Engineer: The surface to cover is a patch of strands, loops and a little helix on a STAS domain-containing protein from Sphingomonadaceae.

The target sequence is: MPRGARHTVTGILHLAPRGFELHVDGGGVWALDIMSWRRVRKLVGQRVTVVGTRSGFDLLDVHEMGLRHRLS

The starting design, a 73-residue helical minibinder, is: MSELEQLRARLRVIQLVGRRIALANPAFVEDFRRSGEFYARLGRRFGDPVRREAAEGFRAIYRELVRRHRAAA

In silico complex, binder last:
């Protein structure tokens, strides 16, 4: 996927050795670059939808995250 | 294999494959700088050698790529 493209992806939020990861429905894993760790930690283990921009090979700069498909 | 060793292996693959791509296409050179910064922040946050090693790996490849593309200009 090209760098800078906006992505909307859904999967299970994990806290792993490299920080937060999104394990995408259907396969694949994004490392999430997130500014607010405290709020996001409460969502670990839950299915979330993330809106972000690719900033590295498997790195997603997160703009939005939510538990439901209400993110536009 | 442990979670950290799995991460190390995954990141090494990303670095090696990514280096080949970025040698052919300079648009991907900044991916290495940004990944290096990300893992450096994580290494400082968690204080572990795997993330510091990853940061150093991305940064080293970034410097090589900059040098090689500069020499081609």
């Amino acid at each position: 996927m090209p760098r800078g493209a906006r992505h909307t992806v859904t999967g299970i939020l994990h806290l792993a050795p490299r920080g937060f990861e999104l394990h995408v429905d259907g396969g694949g894993v994004w490392a999430l670059d997130i500014m607010s760790w405290r709020r996001v930690r409460k969502l670990v283990g839950q299915r979330v939808t993330v809106v972000g921009t690719r900033s590295g090979f498997d790195l997603l700069d997160v703009h939005e995250m939510g538990l439901r498909h209400r993110l536009s | 294999m442990s979670e950290l060793e799995q991460l190390r292996a995954r990141l090494r693959v990303i670095q090696l494959v990514g280096r080949r791509i970025a040698l052919a296409n300079p648009a991907f050179v900044e991916d290495f700088r940004r990944s290096g910064e990300f893992y450096a922040r994580l290494g400082r946050r968690f204080g572990d050698p795997v993330r510091r090693e990853a940061a150093e790996g991305f940064r080293a490849i970034y410097r090589e790529l900059v040098r090689r593309h500069r020499a081609a200009a």

Analyst: All structures and outcomes here are computed, and none is confirmed by experiment.

Engineer: Tell me if R41→Y/L42→V, in the binder's second helix, compromises binding.

Analyst: The starting design has no reliable placement on the target, so its residues' partners are unknown. Yes, predicted binding is compromised. The mutant cannot be placed either, leaving the cause open.

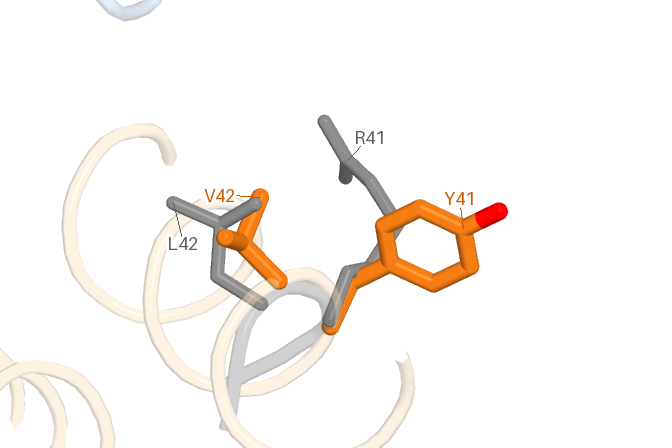
R41→Y/L42→V with the old binder laid onto the new pose, old side chains gray and new ones orange; target residues, otherwise blue, are too distant to appear. Dashes in these pictures mark polar contacts in a single prediction; the discussion ignores those that don't recur across predictions.

Engineer: Determine whether binding rises after L7→W/R34→G, in the first and second helices.

Analyst: No, it is predicted to fall. Glycine may destabilize the helix, but the pose is uncertain and the bulky tryptophan could also be responsible.

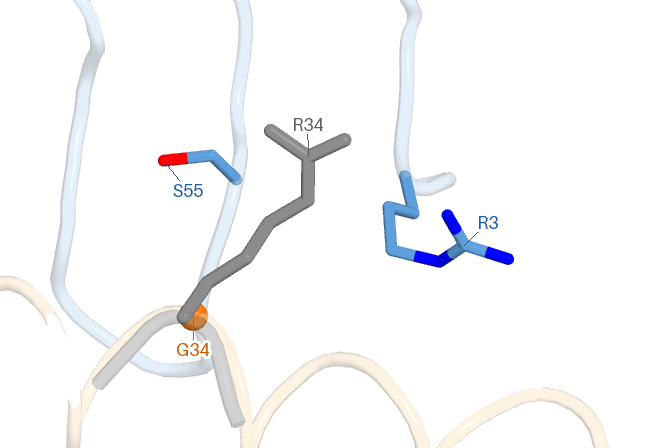
R34→G with target R3 and S55.

Engineer: Does I14→S, in the first helix, compromise recognition of the target?

Analyst: Yes, modelled recognition suffers. Losing a hydrophobic side chain may matter, though there are no dependable contacts to confirm it.

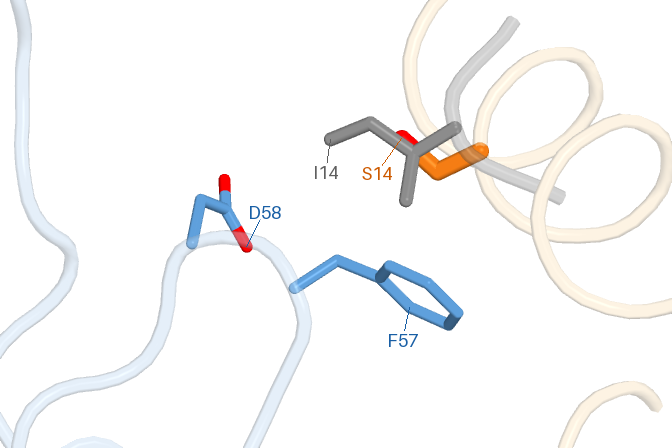
I14→S with target F57 and D58.

Engineer: Does the L7→I/I14→Y mutant hold onto the target as well as before?

Analyst: No, it is expected to hold on less well. Both substitutions reshape the first helix's surface, but with placement unresolved, neither can be singled out.

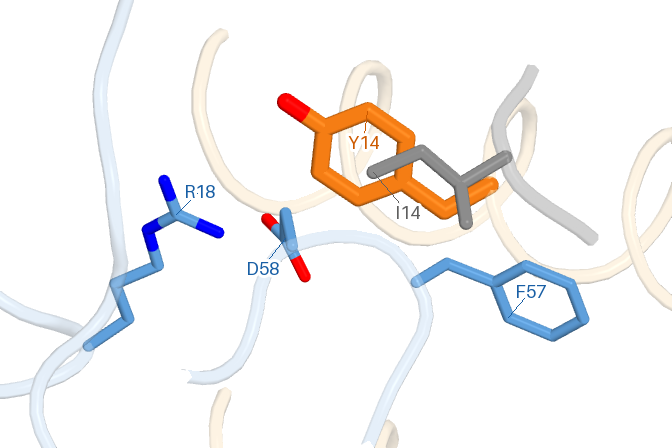
I14→Y with target R18, F57 and D58.

Engineer: In your view, does I21→M/R51→E, in the first and third helices, make the binder stick better?

Analyst: No, predicted binding stays roughly where it was, despite the charge reversal. No clear pose emerges.

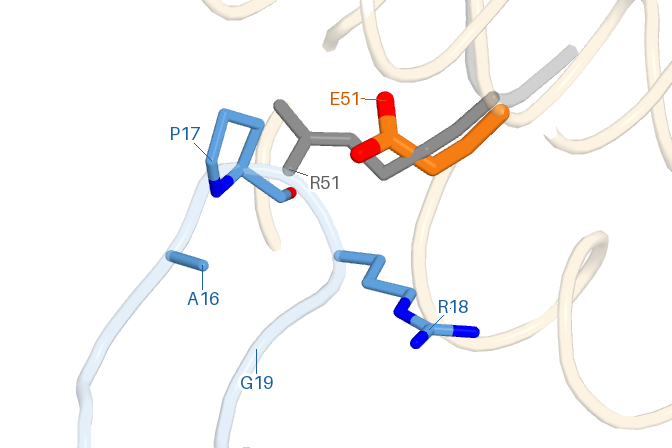
R51→E with target A16, P17, R18 and G19.

Engineer: Tell me if F38→R/E56→R, in the second and third helices, compromises binding.

Analyst: Yes, computed binding weakens. The lost aromatic ring or the added positive charge could be the cause, but the docking is too uncertain to say.

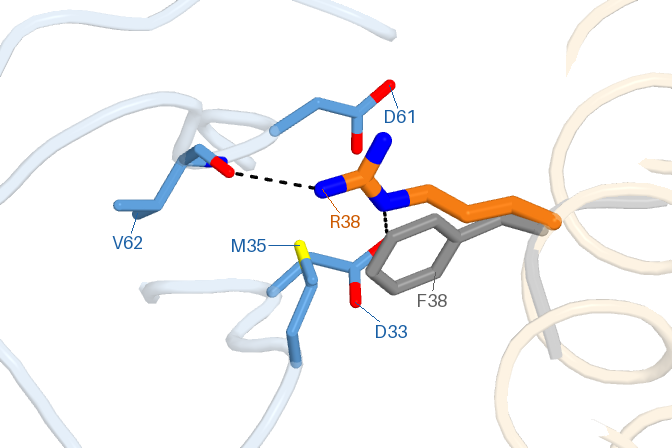
F38→R with target D33, M35, D61 and V62, the old binder laid onto the new pose.

Engineer: Determine whether binding rises after F32→I/F46→M, both in the second helix.

Analyst: No, it falls in the prediction. Both replacements are hydrophobic, so aromatic shape may matter at one position or both, although no trustworthy pose supports that.

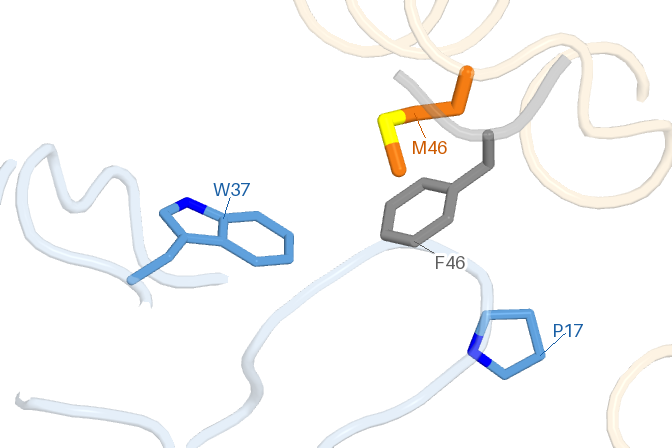
F46→M with target P17 and W37.

Engineer: Does I14→D/R51→F compromise recognition?

Analyst: Yes, predicted recognition is poorer, again without a settled pose. Serine, tyrosine and aspartate at binder position 14 all appear in worse mutants, suggesting a nonpolar preference, though only serine is tested alone.

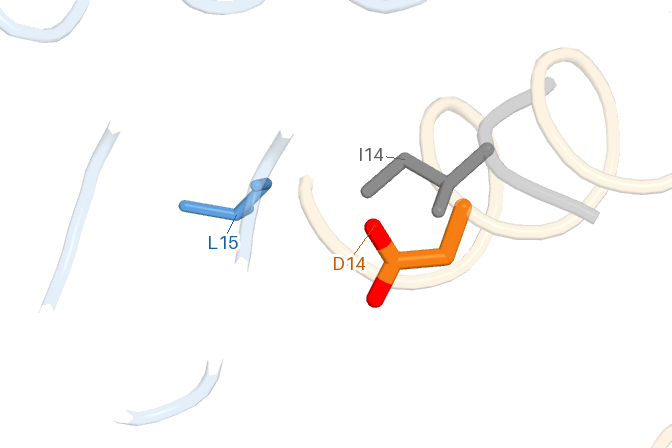
I14→D with target L15, the old binder laid onto the new pose.

Engineer: Does R10→S/A27→D, in the first and second helices, hold on as well as before?

Analyst: Yes, about as well in the model, with no reliable contacts to explain why. The starting design remains the current lead.

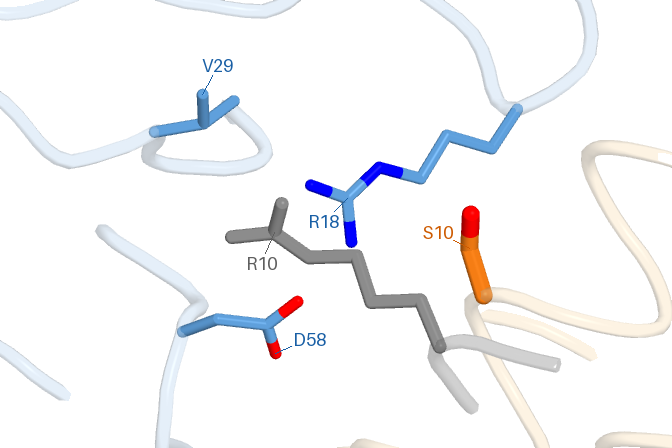
R10→S with target R18, V29 and D58.

Engineer: Would you say S35→D, in the second helix, makes the binder stick better?

Analyst: The serine has no assignable partner. Yes, predicted binding improves, and this mutant becomes the current lead. The binder now takes a well-defined position, with its D35 against target G56. Glycine leaves the backbone accessible, so aspartate plausibly helps seat the helix on that loop.

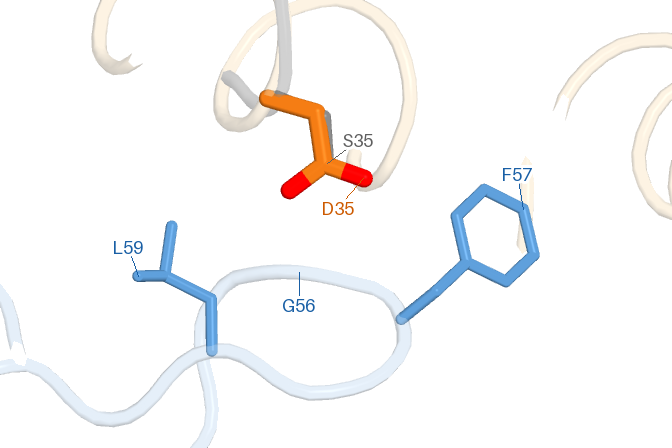
S35→D with target G56, F57 and L59.

Engineer: Tell me if E30→D/D35→A, both in that helix, compromises binding.

Analyst: Binder E30 rests on target R3, and D35 on target G56. No, predicted binding is essentially intact, and the current lead stays. Binder D30 forms a salt bridge with target R3, while A35 only grazes target L59. Binder R34 loses its bridge to target D33 and its packing on L59. Gains and losses may cancel, so the aspartate at 35 is apparently not indispensable.

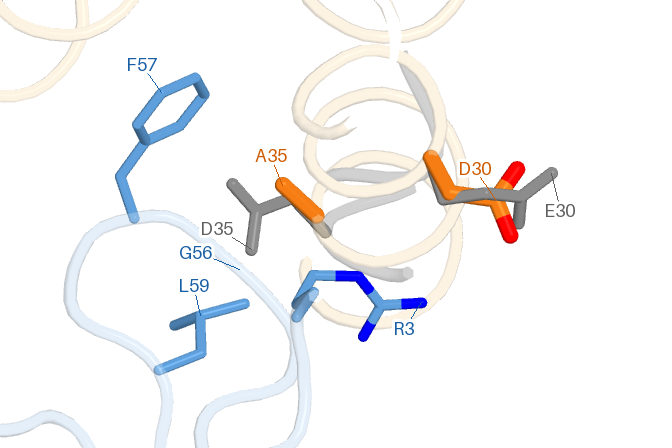
E30→D/D35→A with target R3, G56, F57 and L59.

Engineer: Determine whether binding rises after L7→F/D31→I.

Analyst: Binder L7 lies against target P17 and R18. Binder D31, in the second helix, touches target R3, G56 and F57 and forms salt bridges with R3 and R54. No, predicted binding falls sharply, and the defined pose is lost. Isoleucine cannot pair with those arginines, a likely cause, though the larger phenylalanine may contribute.

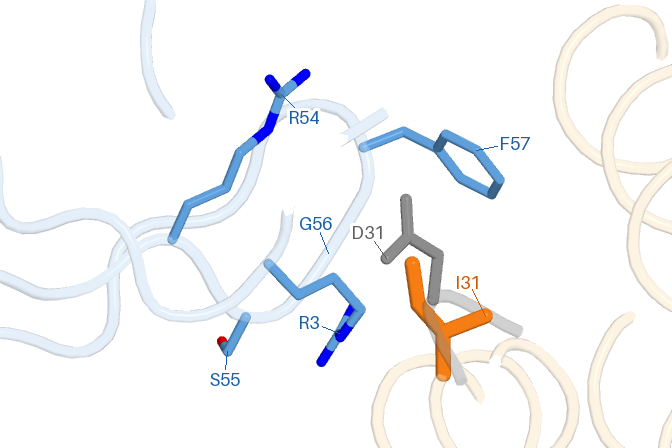
D31→I with target R3, R54, S55, G56 and F57.

Engineer: Does I21→M/R51→H compromise recognition?

Analyst: Binder I21 has no consistent target partner, while R51 leans on target P17 and hydrogen-bonds to its backbone. No, predicted recognition improves greatly, and both substitutions join the current lead. Binder H51 keeps the hydrogen bond without the packing, and M21 gains no lasting contact, so the contacts don't explain the gain. The earlier I21→M/R51→E mutant has a different background and cannot separate the two.

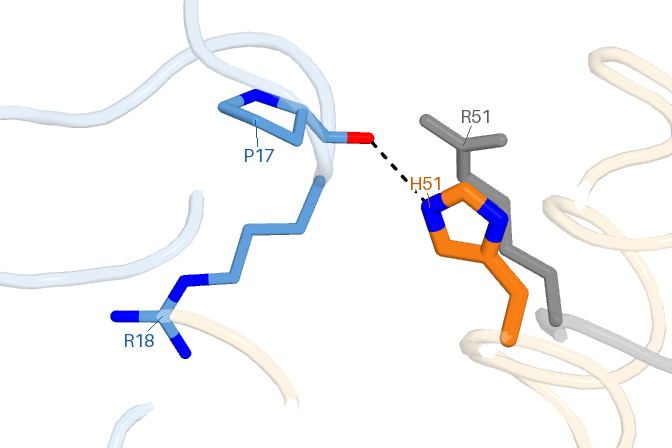
R51→H with target P17 and R18.

Engineer: Does G18→Y/H51→D hold on as well as before?

Analyst: Binder G18, in the first helix, brushes target F57, and H51 bonds to the backbone of target P17. No, it is predicted to hold on far less well, and placement becomes unreliable. Tyrosine may crowd the interface, or aspartate may fail to donate the hydrogen bond that arginine and histidine can both offer.

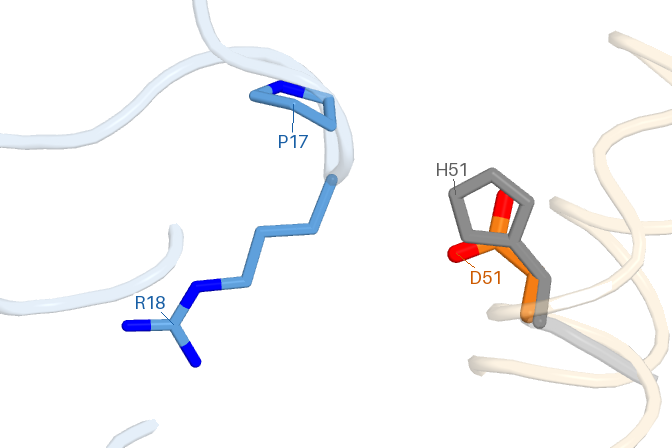
H51→D with target P17 and R18, the mutant laid onto the earlier design's pose.

Engineer: What is your view of A27→E/H69→Y, in the second and third helices: does it make the binder stick better?

Analyst: Neither original residue keeps contact with the target. Yes, modelled binding improves, and both substitutions carry forward. Binder E27 lightly touches target M1, P2 and R3, while Y69 has no regular partner. Attraction to the target's positive amino-terminal stretch may help, but the tyrosine could act within the binder, and the earlier mutant with aspartate at 27 shows no gain.

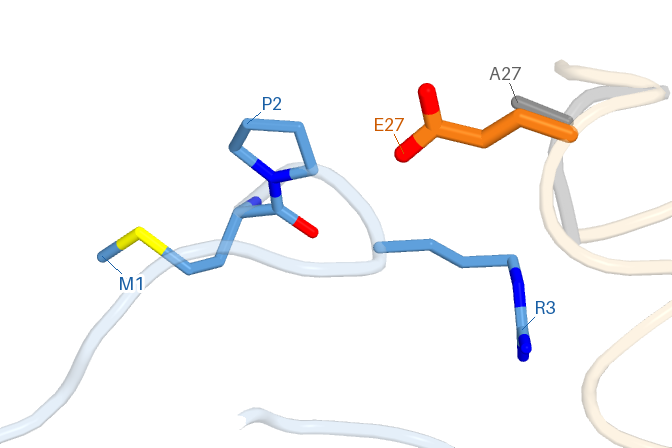
A27→E with target M1, P2 and R3.

Engineer: Tell me if L16→E/F28→Y, in the first and second helices, compromises binding.

Analyst: Binder L16 has no persistent target contact, and F28 sits against target F57. No, predicted binding is about the same, so the current lead stays. Binder Y28 keeps that packing, probably because the ring is preserved, and E16 finds no partner. Binder D35 is no longer close to the like charge of target D58, without evident benefit.

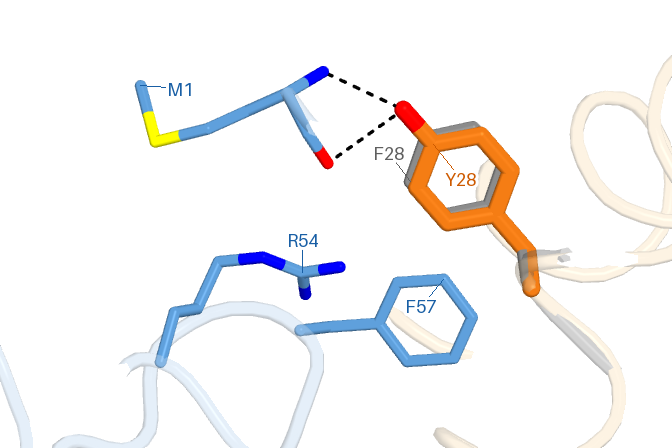
F28→Y with target M1, R54 and F57.

Engineer: Which design comes out best overall?

Analyst: The one carrying I21→M/A27→E/S35→D/R51→H/H69→Y. It has a confidently modelled interface and is predicted to bind far better than the start.

Its sequence is: MSELEQLRARLRVIQLVGRRMALANPEFVEDFRRDGEFYARLGRRFGDPVHREAAEGFRAIYRELVRRYRAAA

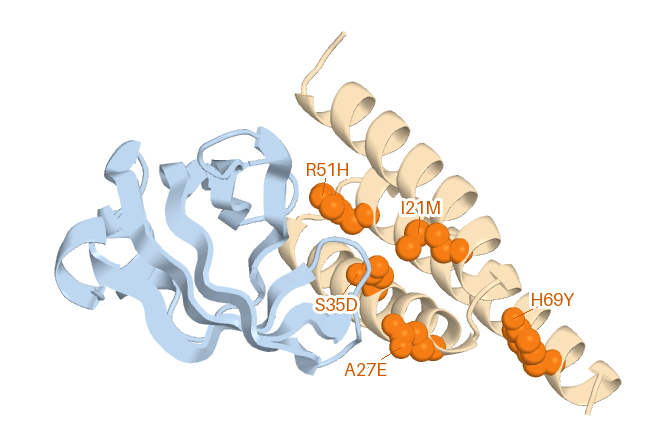
The final complex, with the target pale blue, the binder pale orange and side chains that differ from the start as orange spheres.

Engineer: What does this target want from a binder?

Analyst: The predictions favor a second helix with charges that complement the target's. Binder D31 pairs with target R3 and R54, with binder E27 and E30 also near R3. Binder R34 bridges to target D33 and D61, and binder R41 to D33. Binder D35 meets target G56 and hydrogen-bonds to the backbone of F57, and it is the only substitution shown to help alone.

They also favor hydrophobic packing around those charges: binder I14, F28 and F32 on target F57, binder F38 on target L59, and binder F46 on target W37. Binder L4, L7, Y39 and L42 cover the target loop at P17 and R18, where a hydrogen-bond donor such as binder H51 reaches the backbone. Tyrosine appears tolerated at binder position 28.

The predictions disfavor a polar residue at binder position 14. Less certainly, because the substitutions come in pairs, they argue against removing the acid at 31, adding bulk at 7 or 18, replacing H51 with aspartate, or stripping the second helix of its interface arginines and aromatic rings.